# Design review: a minibinder against a YdhG-like domain-containing protein

The target was a bacterial YdhG-like domain-containing protein.

Target sequence: MPKLATADTTAAVDQFMAALDHPFKAEIEALRRAMRAVDPSIAEGIKWNAPSWRTSDYFATTHLRSKAGLGLILHLGAKARELPEGGLQIADPTGLLKWLGKDRAQVEFTSAADFMAKLPALQAVLKGWIRHV

Starting binder sequence: QREIFRMLRRIERAAEKGDHDKADDLFMEFQIRFLDVDFSEEELRILARLAEAFEDSEDLRDQIKEYLEAAAQQ

Computed backbone of the complex, before any changes:
Amino acid sequence: MPKLATADTTAAVDQFMAALDHPFKAEIEALRRAMRAVDPSIAEGIKWNAPSWRTSDYFATTHLRSKAGLGLILHLGAKARELPEGGLQIADPTGLLKWLGKDRAQVEFTSAADFMAKLPALQAVLKGWIRHV
Amino acid sequence: QREIFRMLRRIERAAEKGDHDKADDLFMEFQIRFLDVDFSEEELRILARLAEAFEDSEDLRDQIKEYLEAAAQQ
């Protein structure tokens, strides 16, 4: 486990959210709840100046400036890692992931309805993603 | 435009000082914040120069190059 700082806490995310002015604020709050439901090892914090989630390392970060509305970047942190042969093996039958590189992908949400519709597929993808963290 | 240049300069300064952990974190923040931006020719030139400045840091150089490839396809 990396050393936890004040920013690596739910309290820090609460403070960030209280000051946040964003059209998808309610969806970010719902995302916080959805993350807790995926796996008990998932914790939250503020990393890279945005609400983010970690297990052993941070692996998901909100893209608050998304032109689509809200983005969620799935990643393996700021430092490069060796990947398994064949790359990340993530089941994504609905095509939720827009791959940005070999070790990062974005899920986009364009409305509250779009967020709710994508939520079950997102949780399934997250279960697969954290196995590589 | 000025925000993008200011952040690129911060990344460059960290890399020049050899503070690779800081440069990595700043570039990660940059990627997340400006993912959807259509970069100007000047901004793309600065990013390309940053890739050259990181020749001694293979991981960061490769990340910048991958980012430039993705940005060019937008």

All structures and binding effects described here were predicted by computation, not measured in a laboratory.

## E12R and D24F

The first candidate changed the binder's E12, on helix 1 with no steady target contact, and D24, on helix 2, which grazed target A78 and K79. Predicted affinity decreased, and the starting design remained the baseline, the best design so far. F24 rested against A78 and K79, while R12 found no partner. A bulky ring may have suited this lysine-bearing loop poorly, although the charge reversal at position 12 could also have been responsible.

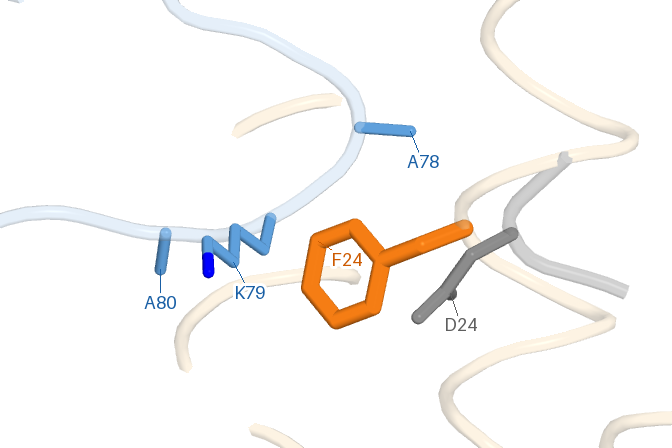
D24F beside target A78, K79 and A80, with the old side chain in gray, the new one in orange and target residues in blue. Only one of the repeated predictions is pictured each time, with dashes for its possible hydrogen bonds; only those that persist from model to model count as bonds in the text.

## D25F and Q31M

On binder helix 2, D25 hydrogen-bonded to target W48, and Q31 lightly touched target R104. Replacing both with hydrophobic residues made the candidate far inferior by the score. No reliable bound arrangement emerged. Phenylalanine cannot reproduce the aspartate's hydrogen bond, a plausible cause, but the changes were not separated.

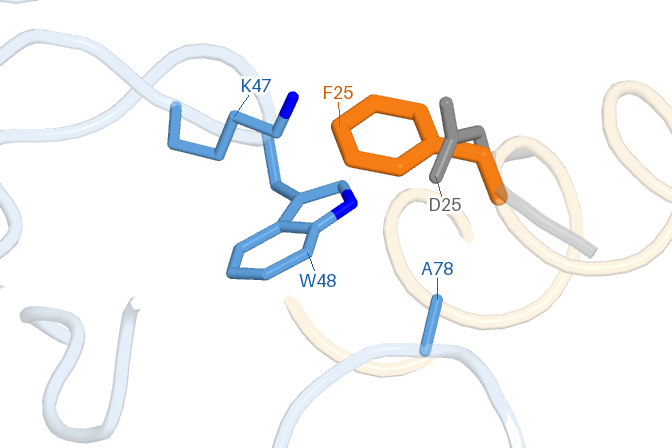
D25F laid onto the earlier design's pose, near target K47, W48 and A78.

## D59K

This change reversed the charge of binder D59, which lay against target A80 from helix 4. Predicted affinity was essentially unchanged, and the baseline stood. K59 kept the A80 contact; elsewhere, binder M28 gained target G77 and binder I32 lost target W48. The contact at position 59 apparently did not depend on charge.

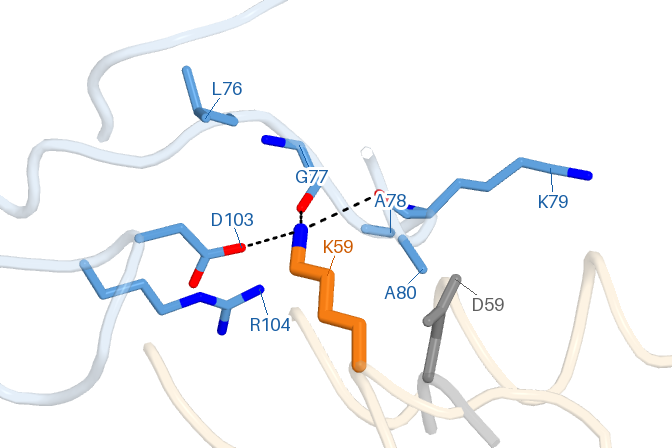
D59K near target A78, K79, A80 and D103, with the old binder laid onto the new pose.

## D25V and D36T

Valine replaced binder D25, the hydrogen-bond partner of target W48. Threonine replaced D36, a binder loop residue that hydrogen-bonded to target H63 and made backbone hydrogen bonds with target K67. Predicted affinity decreased sharply, and the binder could not be placed with confidence. Losing the polar side chain at position 25 was again a likely cause, though D36T may have contributed.

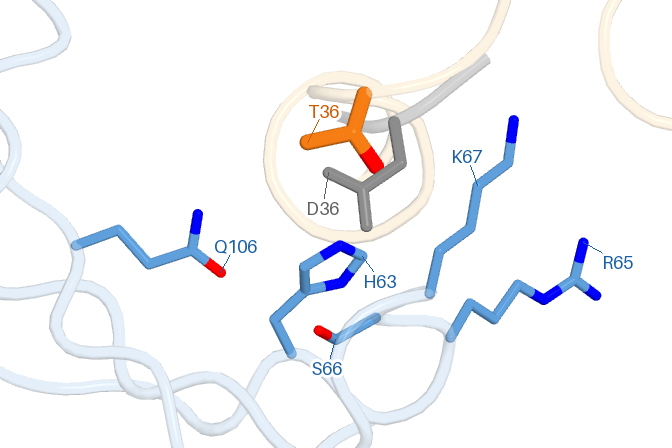
D36T laid onto the earlier design's pose, near target H63, R65 and K67.

## R33W

Binder R33, on helix 2, leaned on target R65, bringing like charges together. With tryptophan there, predicted affinity increased, and the candidate became the baseline. W33 hydrogen-bonded to the backbone of target W48 and nestled against N49, L64 and R65. The change probably relieved repulsion while supplying a broad ring for packing and an indole NH for the backbone carbonyl.

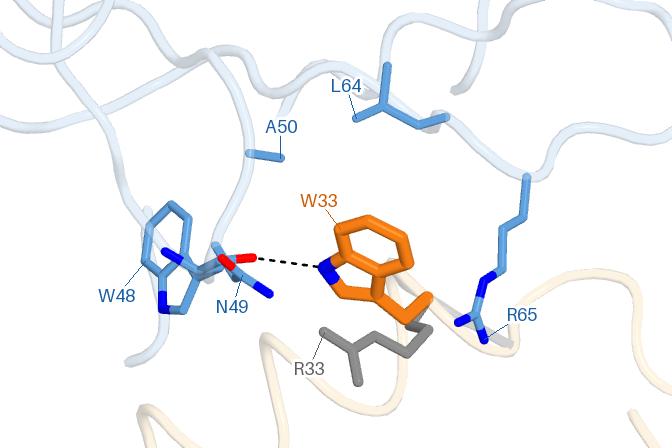
R33W among target W48, N49, L64 and R65.

## D62R and Y67F

Neither D62 nor Y67, both on binder helix 4, had a lasting contact with the target. The candidate was superior by the score, and both changes were carried forward. R62 formed a salt bridge with target D103, F67 stayed out of contact, and binder L35 picked up target I73. Offering a long, positive side chain to an acidic residue was the likeliest benefit, but an effect of F67 within the binder could not be excluded.

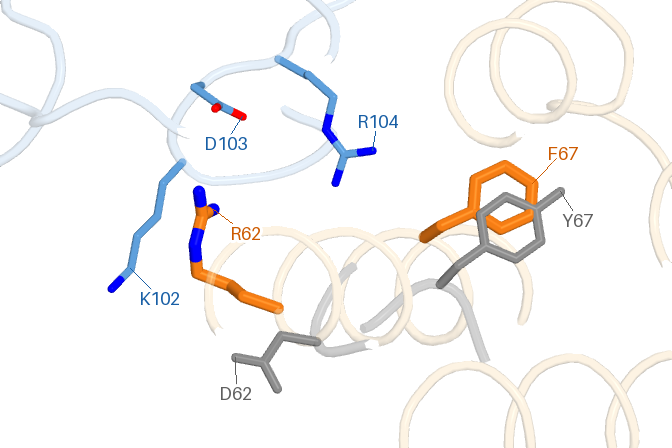
D62R and Y67F, shown with target K102, D103 and R104.

## L35A and Q63A

Alanines replaced binder L35, a loop residue seated on target H63, I73 and L100, and Q63, which met target R104 from helix 4. Predicted affinity decreased. A35 only skimmed H63 and I73, and A63 had no steady partner. Some contacts appeared elsewhere, but binder D25 lost its hydrogen bond to target W48. Methyl groups were probably too short to cover these surfaces, though the cost could not be divided between the changes.

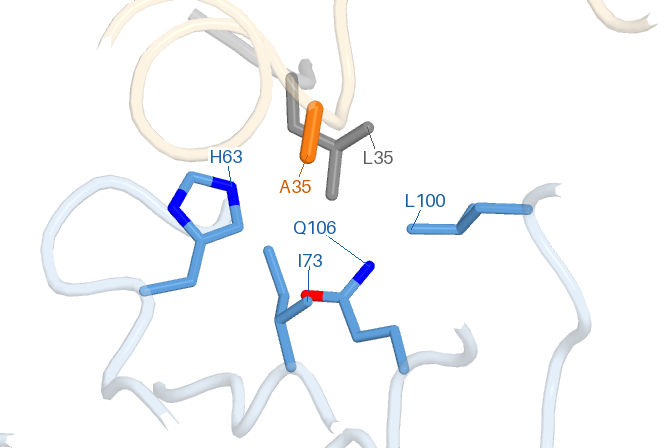
L35A facing target H63, I73, L100 and Q106.

## F34T and E66Y

Binder F34, on helix 2, brushed target R65; E66, on helix 4, lay against target G101 and near the like-charged D103. Changing both brought a large decrease in predicted affinity. Neither new residue held a target contact. Binder W33 also lost its hold on target N49 and the W48 backbone, and binder E3 its salt bridge to R65. F34 may have supported the surrounding binder structure, or E66 may have helped seat helix 4.

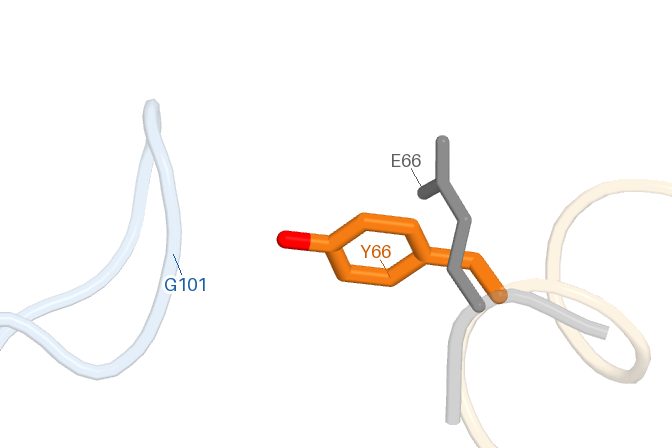
E66Y near target G101, with the old binder laid onto the new pose.

## I32W and R62K

Binder I32, on helix 2, sat on target strand residues T61 and I73 and made a backbone hydrogen bond to H63. Binder R62 paired with target D103. The candidate was far inferior by the score. W32 kept the old contacts and added target W48, H75 and R104, whereas K62 lost the salt bridge and only grazed target A80 and R81. Crowding by the large ring, the missing charge pair, or both may have outweighed the extra contact.

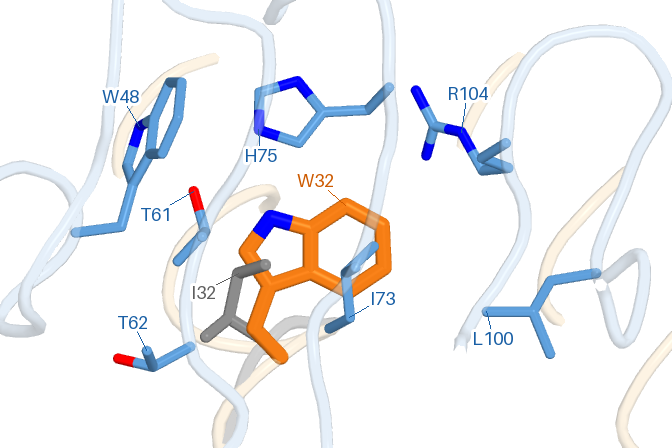
I32W among target W48, T61, I73, H75 and R104.

## E29Y

Tyrosine replaced binder E29, a helix 2 residue lying against target W48. The score hardly moved, and the change was not kept. Y29 covered the same tryptophan, suggesting that this contact needed side-chain surface more than negative charge.

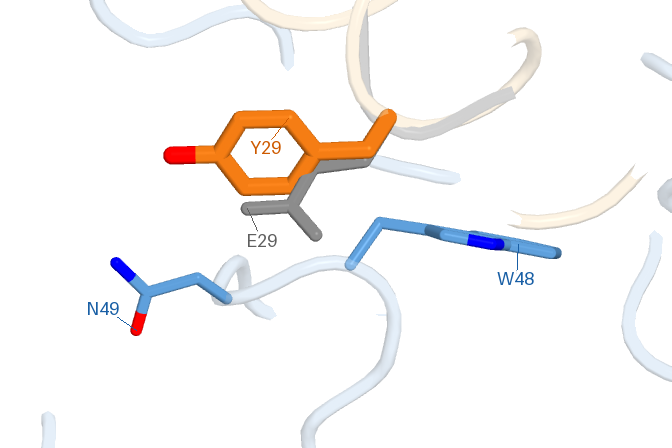
E29Y beside target W48 and N49.

## D25V and E29F

Both changes faced target W48, which binder D25 hydrogen-bonded to and binder E29 rested against. Predicted affinity decreased steeply, and no dependable model of the complex resulted. Since a similar ring had been tolerated at position 29, suspicion fell mainly on D25V, although it was never tested alone.

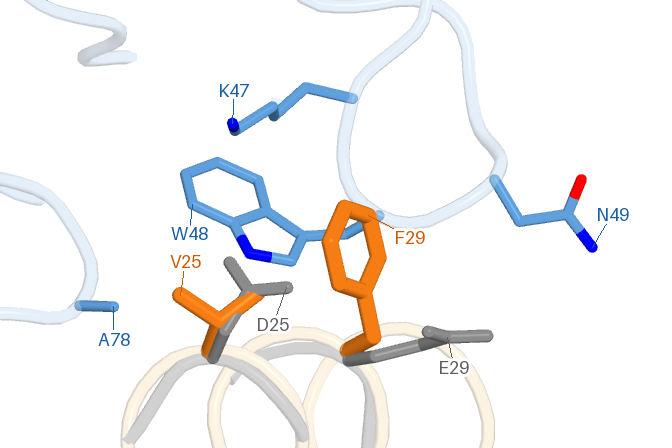
E29F and D25V laid onto the earlier design's pose, near target K47, W48, N49 and A78.

## E29D

This change kept the charge of binder E29 but removed a methylene from the side chain that met target W48. The result was far inferior to the baseline by the score. D29 scarcely reached W48. The bonds from binder D25 to W48 and from binder E3 to target R65 disappeared, and binder D36 paired with R65 instead. Side-chain reach at position 29 therefore seemed important for seating helix 2.

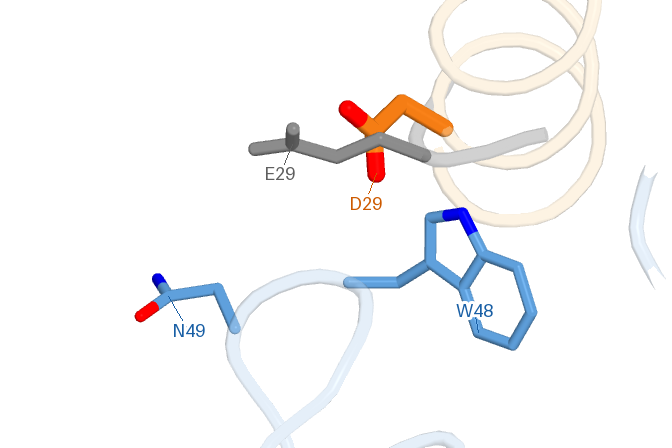
E29D beside target W48 and N49.

## D24S and I32L

In the baseline, binder D24 rested on target A78, while binder I32 contacted target T61 and I73 and bonded through its backbone to H63. Predicted affinity stayed about level, so neither change was adopted. Both replacements preserved those contacts; L32 added target W48, while binder L35 lost I73. A small polar residue at 24 and an aliphatic residue of unchanged size at 32 appeared acceptable together.

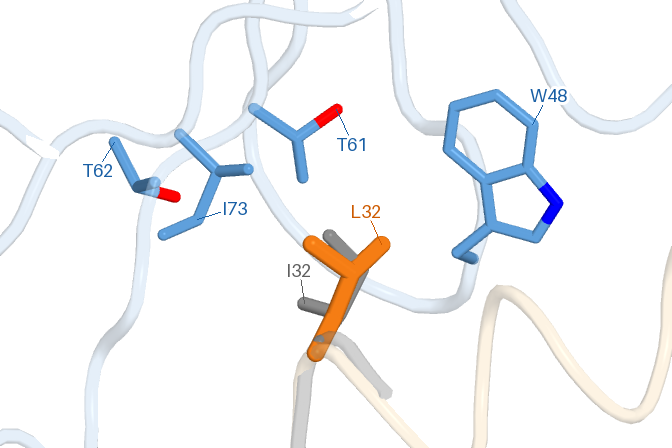
I32L among target W48, T61, T62 and I73.

## E3V and E29Q

This candidate neutralized binder E3, which formed a salt bridge from helix 1 to target R65, and binder E29, which lay on target W48. It proved inferior by the score. Q29 still met W48, but V3 had no steady partner, and binder W33 lost target L64. The broken salt bridge was the more evident explanation, without ruling out a cost from E29Q.

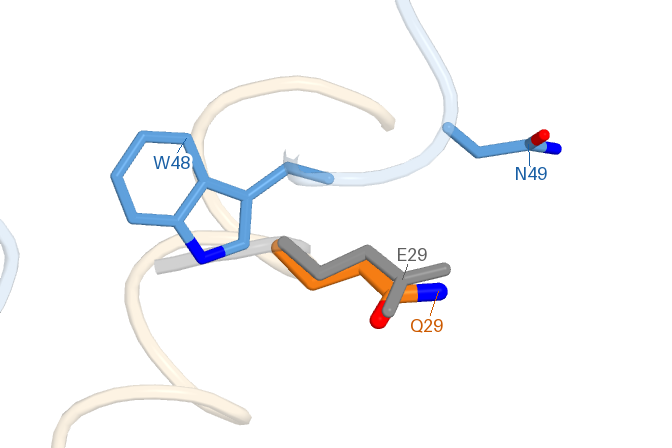
E29Q beside target W48 and N49.

## D24E and V37A

Binder D24, against target A78, was lengthened to glutamate, and V37, a binder loop residue without a steady target contact, was trimmed to alanine. Predicted affinity increased, and both changes entered the baseline. E24 formed a salt bridge with target K79, while A37 remained out of contact. The extra methylene probably let the carboxylate reach the lysine, though V37A may have helped indirectly.

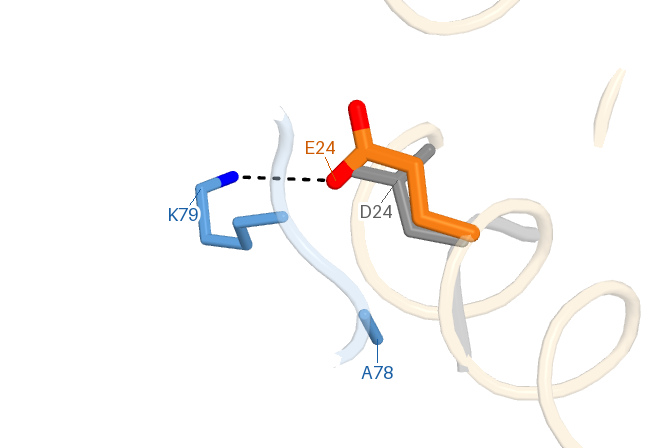
D24E beside target A78 and K79.

## D59G and A70R

On binder helix 4, D59 touched target A80, and A70 had no regular partner. The candidate was superior by the score and became the baseline. G59 retained only a glancing contact with A80, while R70 lay along target L100 despite the nearby positive K98. Binder Q63 gained a hydrogen bond to target D103, and binder E24 and M28 gained packing against target K79 and R104, respectively. Arginine's long aliphatic stem may have extended the interface, or glycine may have let the helix settle differently.

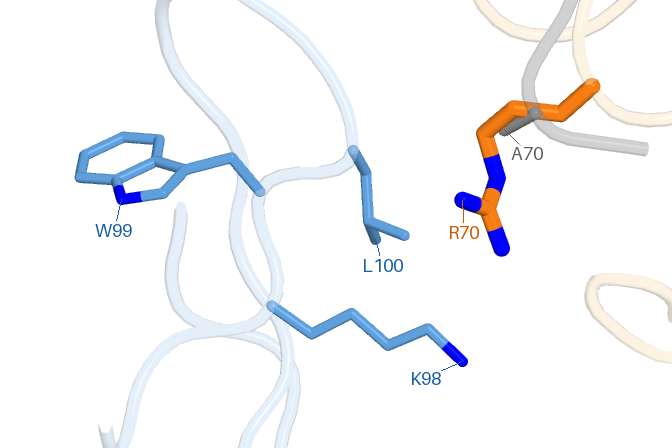
A70R near target K98, W99 and L100.

## E29I and Q63W

Binder E29 lay against target W48, and binder Q63 now hydrogen-bonded to target D103 and R104. Making both hydrophobic caused a large decrease in predicted affinity. I29 contacted target W48 and N49, and W63 contacted target G77 and R104, but the glutamine's hydrogen bonds were gone. So were the links from binder D21 to target K79 and from binder D25 to W48. The added packing apparently could not replace these polar interactions, and either change could have been at fault.

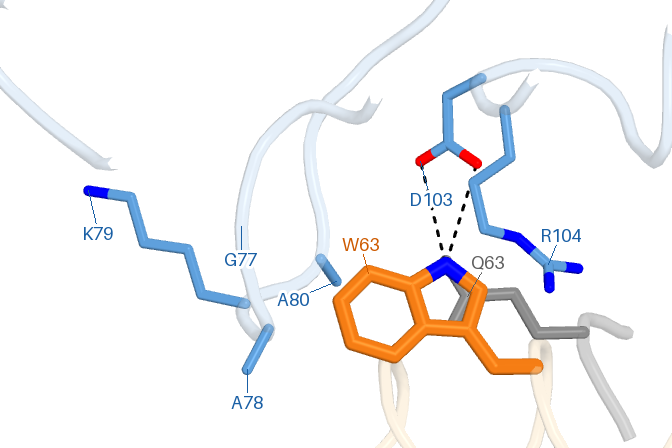
Q63W near target G77, A78, D103 and R104.

## D36N

Asparagine removed the charge of binder D36, the loop residue that touched and hydrogen-bonded to target H63 and K67. Predicted affinity showed no clear change, and the baseline was retained. N36 made only faint contact with those residues, so the contacts did not explain why the change cost so little.

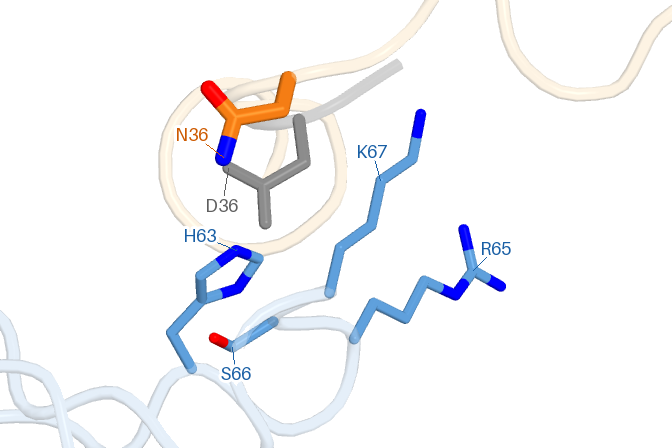
D36N near target H63, R65, S66 and K67.

## The final design

The best design was the baseline established by D59G and A70R, which also carried R33W, D62R, Y67F, D24E and V37A. It was far superior to the starting design by the score, and its interface was predicted with confidence.

Final binder sequence: QREIFRMLRRIERAAEKGDHDKAEDLFMEFQIWFLDADFSEEELRILARLAEAFEDSEGLRRQIKEFLERAAQQ

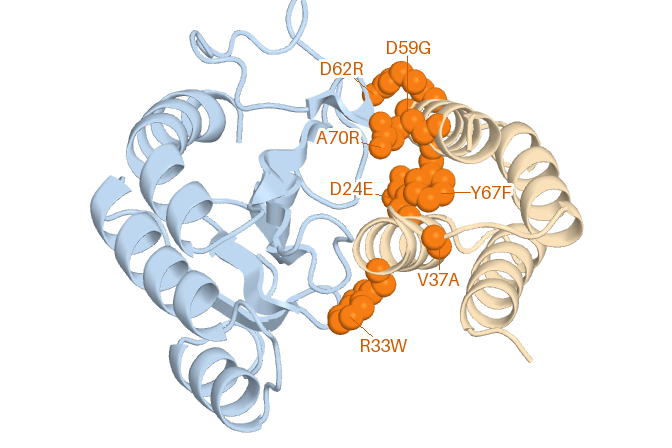
The whole final complex, with the target in pale blue, the binder in pale orange and side chains that differ from the start as orange spheres.

## What this target wanted from a binder

The predictions favored an interface centered on binder helix 2 and target W48. Binder D25 supplied a hydrogen bond to that tryptophan, and M28, never varied, packed against it. Position 29 needed reach, with glutamate and tyrosine serving about equally. Tryptophan at 33, beside target N49, L64 and R65, was the only improvement isolated by a single change. Medium aliphatic residues at binder positions 32 and 35 appeared to suit the strand surface around target T61, I73 and L100.

Around this center, the favored designs offered complementary charges: binder E3 to target R65, binder D21 and E24 to target K79, and binder R62 to target D103. Helix 4 also contributed hydrogen bonds from Q63 to target D103 and R104, and packing from R70 to target L100. Charge mattered little at binder positions 36 and 59.

The predictions argued against shortening binder E29 to aspartate and against hydrophobic replacements for D25, which always accompanied the loss of a reliable pose. Tryptophan at 32 or 63, smaller residues at 34 or 35, and tyrosine at 66 also appeared in inferior candidates, though, as with D25, the evidence came only from paired changes. Overall, the predictions favored added contact that left the existing hydrogen bonds and salt bridges intact.